A binder for this site has to cover a strip of greasy helical side chains while getting along with the charged residues that border it. The surface belongs to a helix-turn-helix domain-containing protein from Eubacteriales, and it sets leucines, valines and isoleucines beside aspartates, glutamates and lysines.

The target sequence: MDYKLLGKNIKEARKSLKMTQEQLAEQIDVSTVFISQIENGSRKPSLETIYKISIALKIKIDTLINNDTAGENIRDIEKLIELLSRCSPSERDFVTDISREVIIKLMEHKILD

The starting design, a helical minibinder of 71 residues: SRRRRRLRLLRRLARSDRFARLARIAAEVVRLLVRIVFRRNGNPNSAEVEEIMDEAFDVAPELILRRLARQ

Modelled complex:
């Protein structure tokens, strides 16, 4: 189990609910220091503790354990580089023009901010 | 006129296999960008994103022609 990833996901889920470490600690009956140690990856919580956290944060255990946003972003960036390496400079200009038009349309439909 | 004939010829070329290949590459680039940008805030409805891409690709030959006309 990747405890740094787990801690990062716990911290992000907690912040999305605008909950302090102290509030989370109180909900699952542990110290605030214990939550801080879990969130920075220096403490290895039991499965029981992880379950209590998942209930308190209203999030699936799978998301806490396996959500790897940074790693998936790196893999997607590598795919972008590979795709663009197949293009000449003028072909990249064309791809950019199409991509810009699609992004503009997504903004018009309020899909993007 | 010579300009209209050139634009008509360029539109025929833009419907070629080369354009189809570049359009597929662009679609994948957009999908990857949307995933990266929205990964933490929830992805947009994927069916709606695909529909908007289809609309954009209907006008993509025109985008090529506009760029070539400026050169």
């Amino acid at each position: 189990m990747d405890y740094k990833l787990l801690g990062k996901n716990i911290k992000e889920a907690r912040k999305s609910l605008k909950m302090t470490q102290e509030q989370l600690a109180e909900q699952i009956d542990v110290s605030t220091v214990f939550i801080s140690q879990i969130e920075n990856g220096s403490r290895k919580p039991s499965l029981e503790t992880i379950y209590k956290i998942s209930i308190a944060l209203k999030i699936k255990i799978d998301t806490l354990i396996n959500n790897d946003t940074a790693g998936e972003n790196i893999r997607d960036i590598e795919k972008l580089i590979e795709l663009l390496s197949r293009c000449s400079p003028s072909e990249r200009d064309f791809v950019t023009d199409i991509s810009r038009e699609v992004i503009i349309k997504l903004m018009e439909h309020k899909i993007l901010d | 006129s010579r300009r209209r004939r050139r634009l008509r010829l360029l539109r025929r070329l833009a419907r070629s296999d080369r354009f189809a290949r570049l359009a597929r590459i662009a679609a994948e680039v957009v999908r990857l960008l949307v995933r990266i940008v929205f990964r933490r805030n929830g992805n947009p409805n994927s069916a709606e994103v695909e529909e908007i891409m289809d609309e954009a690709f209907d006008v993509a030959p025109e985008l090529i022609l506009r760029r070539l006309a400026r050169q």

All structures and binding outcomes here are computed predictions, not assay results. Each mutant is made from, and compared with, the best design so far, called the template. Replacements are always in the binder.

## I36Y

In silico, I36Y should lower affinity for the target. The binder's Ile36, on helix 2, rests against the target's Asn73 and Asp76. The tyrosine mutant yields no reliable bound structure, so a ring too bulky for this spot is only a guess. The starting design remains the template.

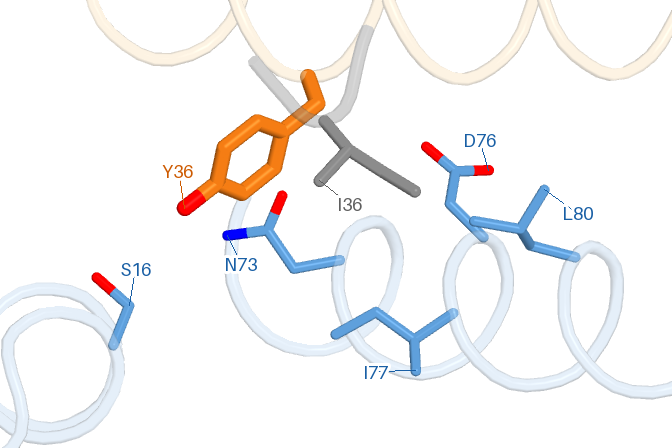
I36Y, with the old side chain in gray, the new one in orange, and target residues including Asn73, Asp76 and Ile77 in blue. Each close-up shows one of several predicted models, with close polar atoms joined by dashes; the discussion ignores those that don't recur across predictions.

## V30I+I64F

For the V30I+I64F mutant, we'd expect binding to be stronger than the template's. Both positions keep their partners: residue 30 on helix 2 meets the target's Ser99 and Val102, and residue 64 on helix 3 meets its Phe94. Larger hydrophobic side chains may fill these spaces better, though neither replacement can take sole credit.

Elsewhere, the binder's Phe38 and Val49 reach the target's Leu106, while its Ala26 and Pro44 lose some packing. Both replacements enter the template.

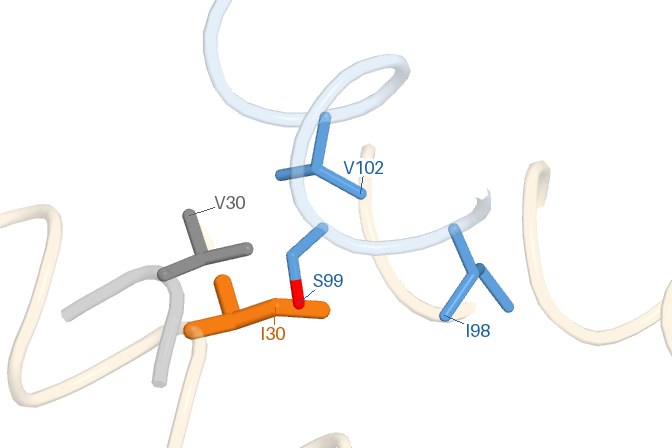
V30I beside the target's Ile98, Ser99 and Val102.

## F38L+R67Y

Here's what F38L+R67Y is predicted to do: leave affinity about unchanged. On helix 2, leucine at 38 exchanges the target's Leu106 and Met107 for Leu112. On helix 3, tyrosine at 67 gives up a salt bridge to the target's Asp97 and lies against Ser90, Glu91 and Phe94. Gains and losses may cancel, and neither replacement is kept.

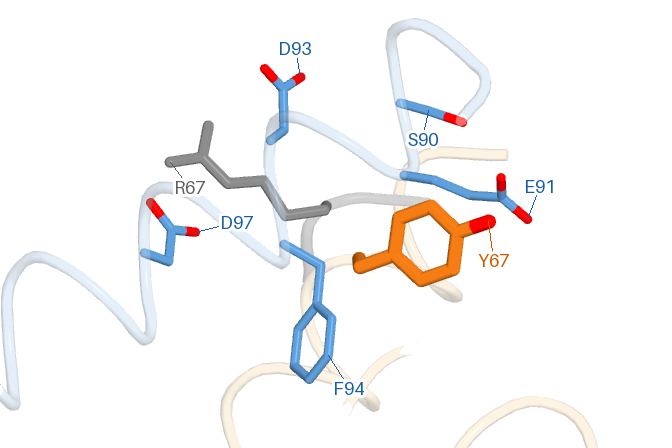
R67Y with the target's Ser90, Glu91, Phe94 and Asp97.

## L22I

A quick look at L22I: it seems to help predicted binding. This helix 2 position touches the target's Glu91 and Phe94 before and after. New contacts appear elsewhere, including binder Ile30 with target Ile98 and binder Phe64 with target Glu91. Moving the side chain's branch closer to the backbone may subtly reseat the helices. Ile22 is carried forward.

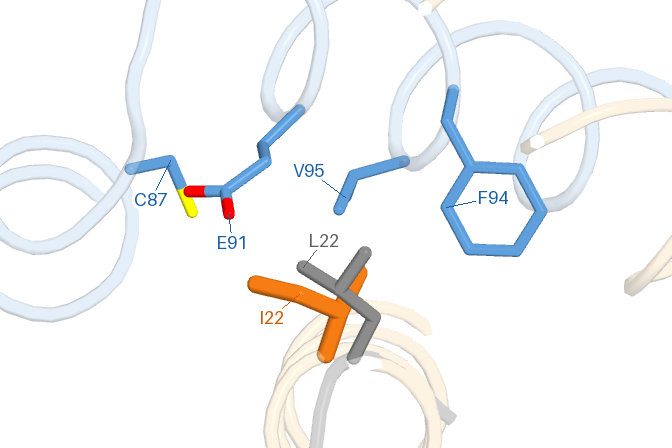
L22I among the target's Cys87, Glu91, Phe94 and Val95.

## V37I

If the binder acquires V37I, the complex is expected to be about as stable as before. Val37 on helix 2 only grazes the target's Met107, whereas isoleucine reaches its Ile103. The binder's Arg40 gains a salt bridge to target Glu12, but its Arg35 comes near the similarly charged target Lys79. With no clear net benefit, the template keeps valine.

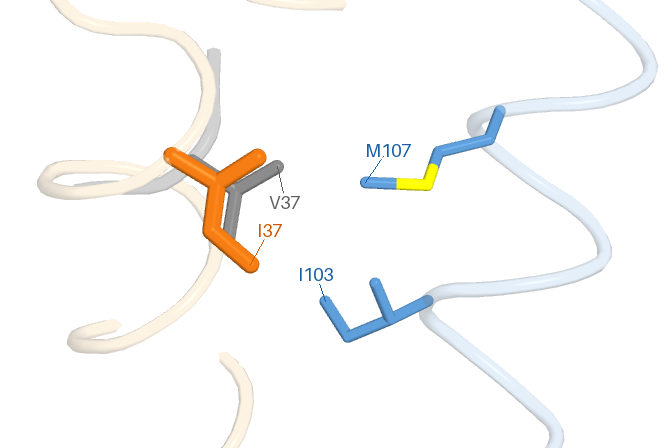
V37I near the target's Ile103 and Met107.

## E48R+F64I+R67H

For this binder, E48R+F64I+R67H is predicted to hinder binding. All three sit on helix 3. Arginine at 48 still hydrogen-bonds to the target's His109 but leaves Leu106. Isoleucine at 64 holds the target's Phe94 but loses Glu91, and histidine at 67 turns the salt bridge with target Asp97 into a hydrogen bond. Any of these could contribute, and the mutant is dropped.

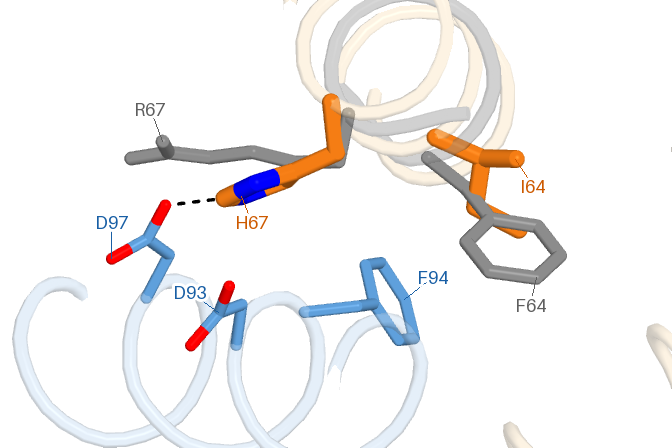
R67H and F64I by the target's Asp93, Phe94 and Asp97, with the old binder laid onto the new pose.

## I36W+R39P

In silico, I36W+R39P should reduce affinity. Tryptophan at 36 hydrogen-bonds to the target's Asp76 and extends to Ile77. In the binder's adjoining loop, Arg39 has salt bridges to target Glu72 and Asp76 and a hydrogen bond to Asn73, while proline makes no lasting contact. The cost could come from the bulky ring, the lost contacts or a stiffer loop. The template stands.

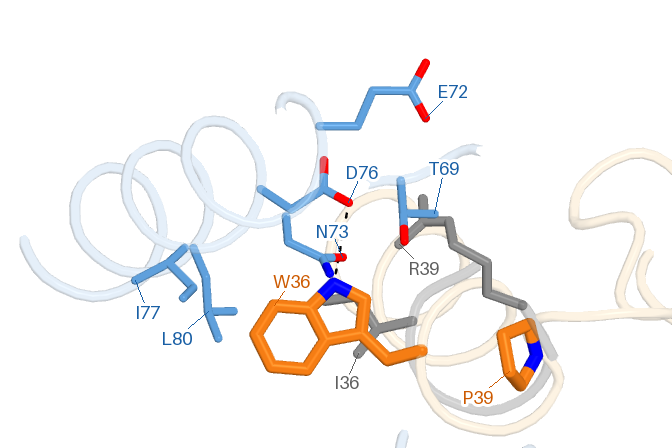
I36W and R39P facing the target's Glu72, Asn73, Asp76 and Ile77.

## E28A+F38W+F57L

For E28A+F38W+F57L, we'd expect weaker binding than the template's. Alanine at 28 still touches the target's Leu83, and tryptophan at 38 adds its Ile103 and Lys110. On helix 3, however, leucine at 57 scarcely reaches target Ile98, which phenylalanine covers, and the binder's Ile52 and Met53 lose contacts too. Looser packing along that helix may outweigh the gains. None of the three is kept.

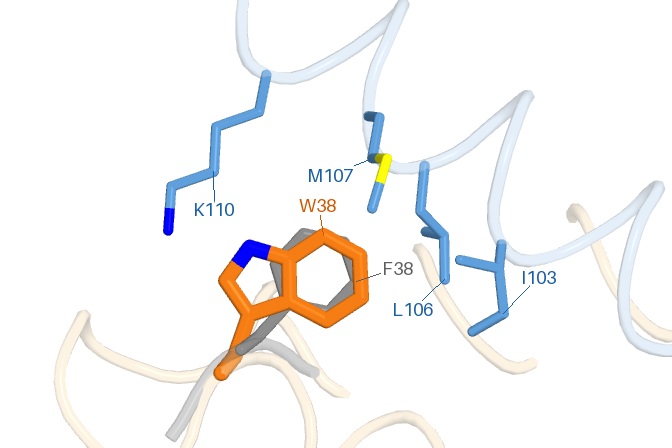
F38W against the target's Ile103, Leu106, Met107 and Lys110.

## A56I

Here's what A56I does to computed affinity: it lowers it. The binder's Ala56, on helix 3, sits against the target's Ile98, and isoleucine adds Glu101 and Val102. The contacts alone don't explain the decline. Perhaps the helices approach too closely here for a branched side chain to fit comfortably. Alanine stays.

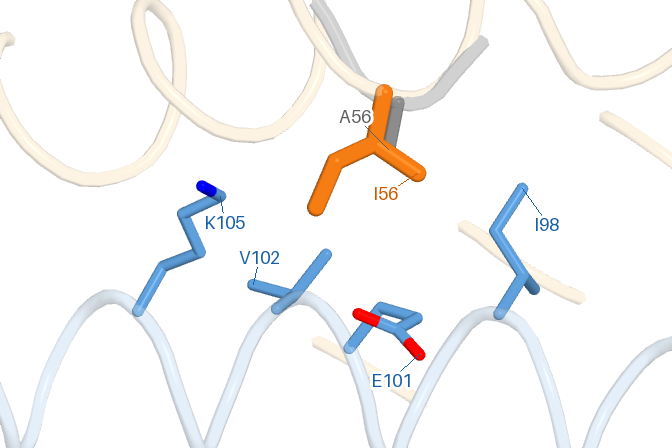
A56I opposite the target's Ile98, Glu101, Val102 and Lys105.

## E28W+I52Y

A quick pass on E28W+I52Y: it seems to hurt predicted binding badly. Tryptophan at 28 spreads from the target's Leu83 onto Asp76, Lys79 and Leu80. Tyrosine at 52, on helix 3, gains target Ile111 and a hydrogen bond to His109 but lets go of Val102. Meanwhile the binder's Ile25, Val29 and Ile30 all lose packing, suggesting that one or both rings displace other side chains. The mutant is discarded.

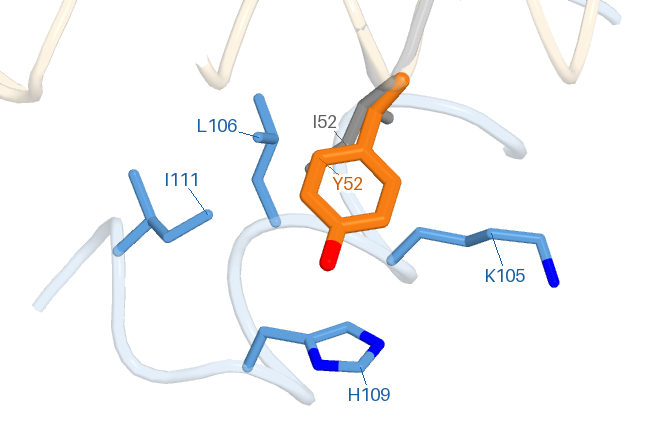
I52Y with the target's Lys105, Leu106, His109 and Ile111, with the old binder overlaid on the new pose.

## I25G

With I25G, the modelled complex becomes less stable. The binder's Ile25 leans on Cys87 in a target loop, and glycine has no side chain to do the same. Glycine may also loosen helix 2, since its flexible backbone disfavors helices. The template retains isoleucine.

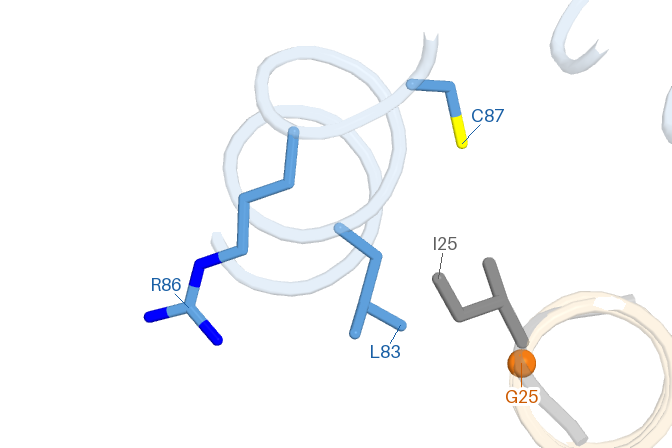
I25G near the target's Leu83, Arg86 and Cys87.

## V29P+R70S

For this binder, V29P+R70S is expected to hinder binding. Its Val29 nestles among the target's Leu80, Leu83 and Val95, of which proline keeps only Leu83. The salt bridge from binder Arg18 to target Glu91 also disappears. Position 70 has no steady partner either way, so a helix-breaking proline within helix 2 is the likelier cause, though it isn't tested alone. Neither replacement is kept.

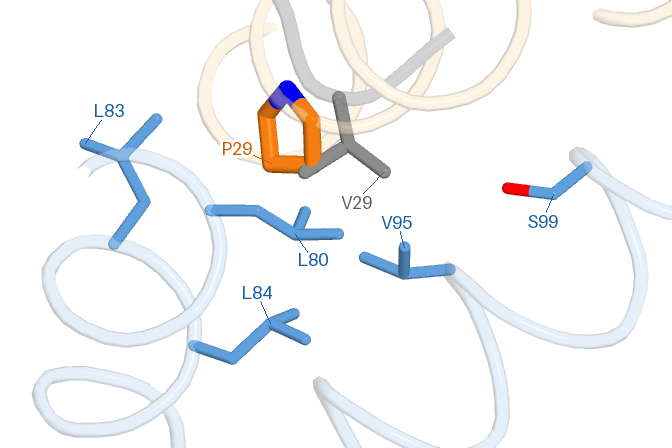
V29P among the target's Leu80, Leu83 and Val95.

## I30L+E48L+I52S

In silico, I30L+E48L+I52S should lower affinity sharply. Leucine at 30 retains the target's Ser99 and Val102 but loses Ile98. Positions 48 and 52 disengage from the target's Val102, Lys105, Leu106 and His109, and the binder shifts its pose. Losing that hold plausibly explains much of the damage, although the three effects can't be separated. The template is unchanged.

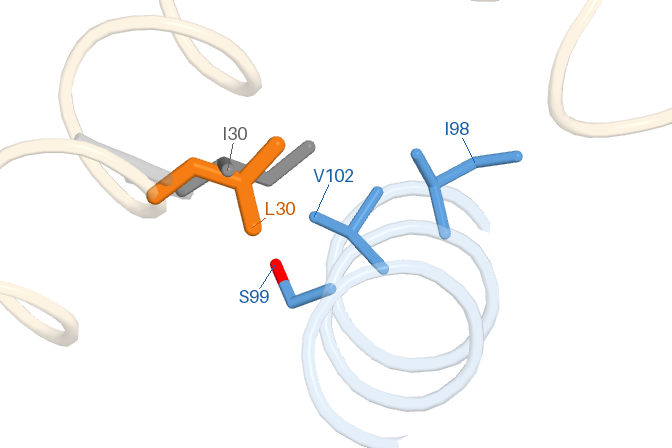
I30L beside the target's Ile98, Ser99 and Val102.

## E28R+V29T+R67H

For E28R+V29T+R67H, we'd expect binding to be stronger than the template's. Arginine at 28 stays on the target's Leu83, though close to its positively charged Arg86. Threonine at 29 keeps target Leu80 and Val95 but loses Leu83. Histidine at 67 remains against target Asp93 and Phe94, with a hydrogen bond to Asp97 replacing the salt bridge. These contacts offer no obvious reason for the gain. All three replacements join the template.

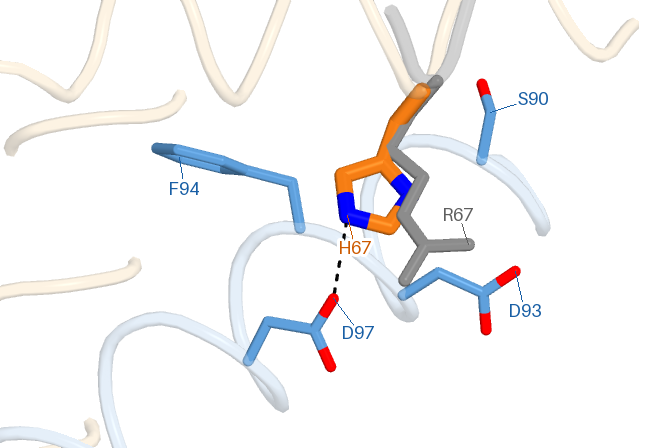
R67H with the target's Ser90, Asp93, Phe94 and Asp97.

## T29V

Here's what T29V does in the model: it keeps affinity about the same. Valine, similar in shape to threonine, recovers the contact with the target's Leu83. Since this reversal matters so little, the preceding gain probably comes from E28R, R67H or both. The binder keeps Thr29.

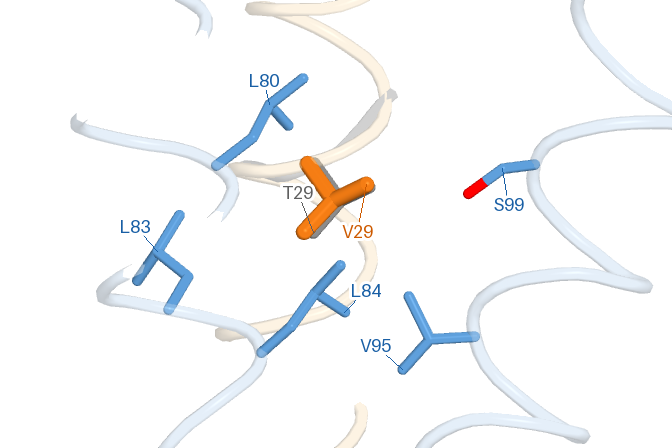
T29V among the target's Leu80, Leu83 and Val95.

## R39F

A quick look at R39F: it seems neutral for predicted binding. The binder's loop loses its salt bridges to the target's Glu72 and Asp76, and phenylalanine merely brushes Asp68 and Asn73. Charge pairs often yield little once the cost of shedding water is paid, which may apply here. That hints that I36W+R39P suffers from tryptophan or proline more than from missing salt bridges. Arg39 stays in the template.

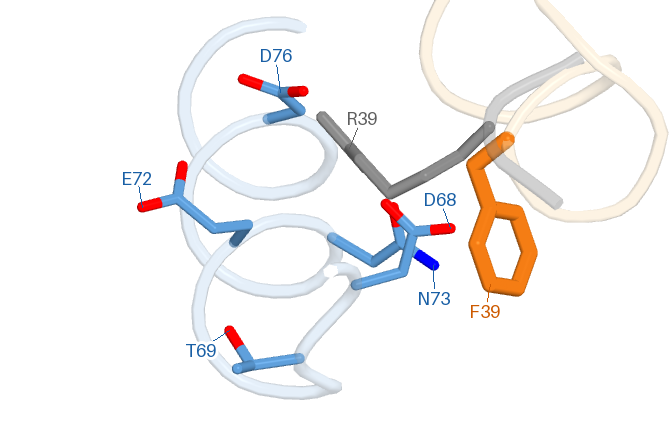
R39F near the target's Asp68, Glu72, Asn73 and Asp76.

## A26G+G42E+A56G

If the binder takes on A26G+G42E+A56G, the complex is predicted to be far less stable. Its Ala26 and Ala56 press against the target's Val95 and Ile98 respectively, which the glycines hardly reach. Glutamate at loop position 42 finds no steady partner, where glycine skims target Lys110. Removing the two methyl groups probably costs both packing and helix stability, although the glutamate may contribute. The mutant is set aside.

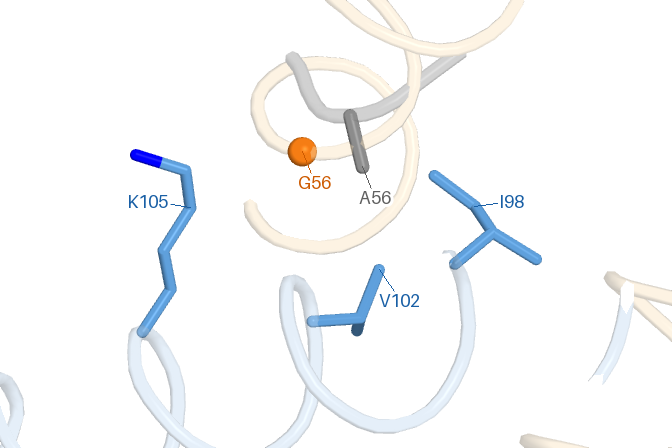
A56G opposite the target's Ile98, Val102 and Lys105.

## I30Q

For this binder, I30Q hinders modelled binding. Glutamine keeps the target's Ser99 and Val102 and adds a hydrogen bond to that serine, but the binder's Ala26, Leu33 and Ile36 lose hydrophobic contacts. The new bond apparently doesn't repay placing a polar amide in largely greasy surroundings. Isoleucine is retained.

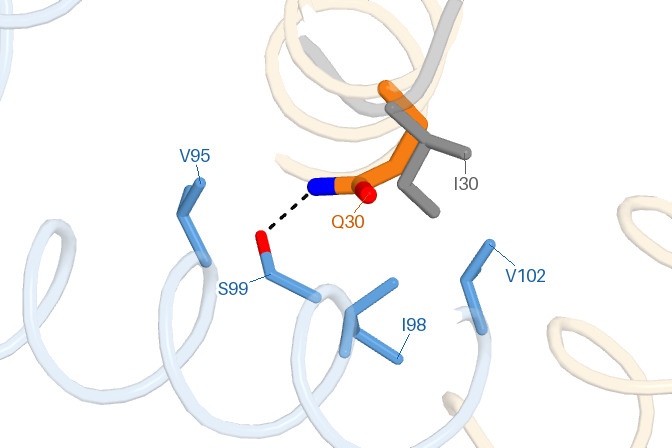
I30Q among the target's Val95, Ile98, Ser99 and Val102.

## What the predictions favor

The best design overall is the template formed by E28R+V29T+R67H. Relative to the start it carries L22I+E28R+V29T+V30I+I64F+R67H, and it is predicted to bind far better, with a confidently modelled interface.

The final sequence: SRRRRRLRLLRRLARSDRFARIARIAARTIRLLVRIVFRRNGNPNSAEVEEIMDEAFDVAPELFLRHLARQ

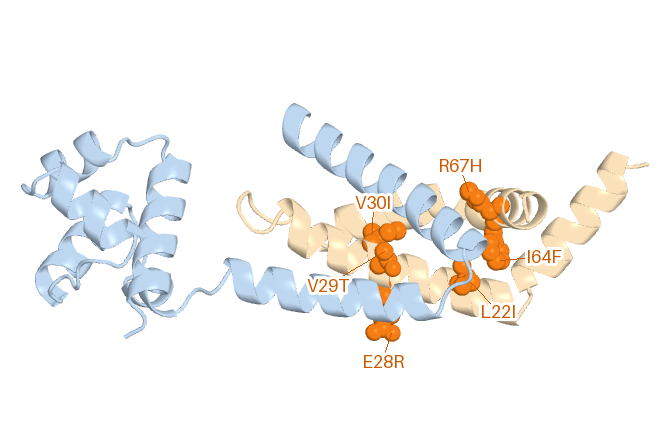
The final complex, with the target in pale blue, the binder in pale orange, and side chains that differ from the start as orange spheres.

The predictions favor a closely fitted, mostly hydrophobic face on helices 2 and 3. At one end, the binder's Ile22 and Phe64 share the target's Glu91 and Phe94, while its Ile25 covers target Cys87. Of the retained replacements, only L22I is shown to help on its own. In the middle, position 30 prefers isoleucine to glutamine against the target's Ser99 and Val102, and alanine suits positions 26 and 56. At the other end, the binder's Phe38, Glu48 and Ile52 gather around target Leu106, though the evidence for them comes only from combined replacements.

There is latitude elsewhere in the binder. Position 29 accepts valine or threonine, 37 accepts valine or isoleucine, and 39 can do without its salt bridges. Arg28 and His67 are favored together, for reasons the contacts leave open.

The predictions argue against glycine or proline within the contacting helices, against large rings at 36, and against extra bulk at 56. Both mutants that replace the binder's Ile52, with tyrosine or serine, fare far worse, so a medium-sized hydrophobic side chain is the safest choice there.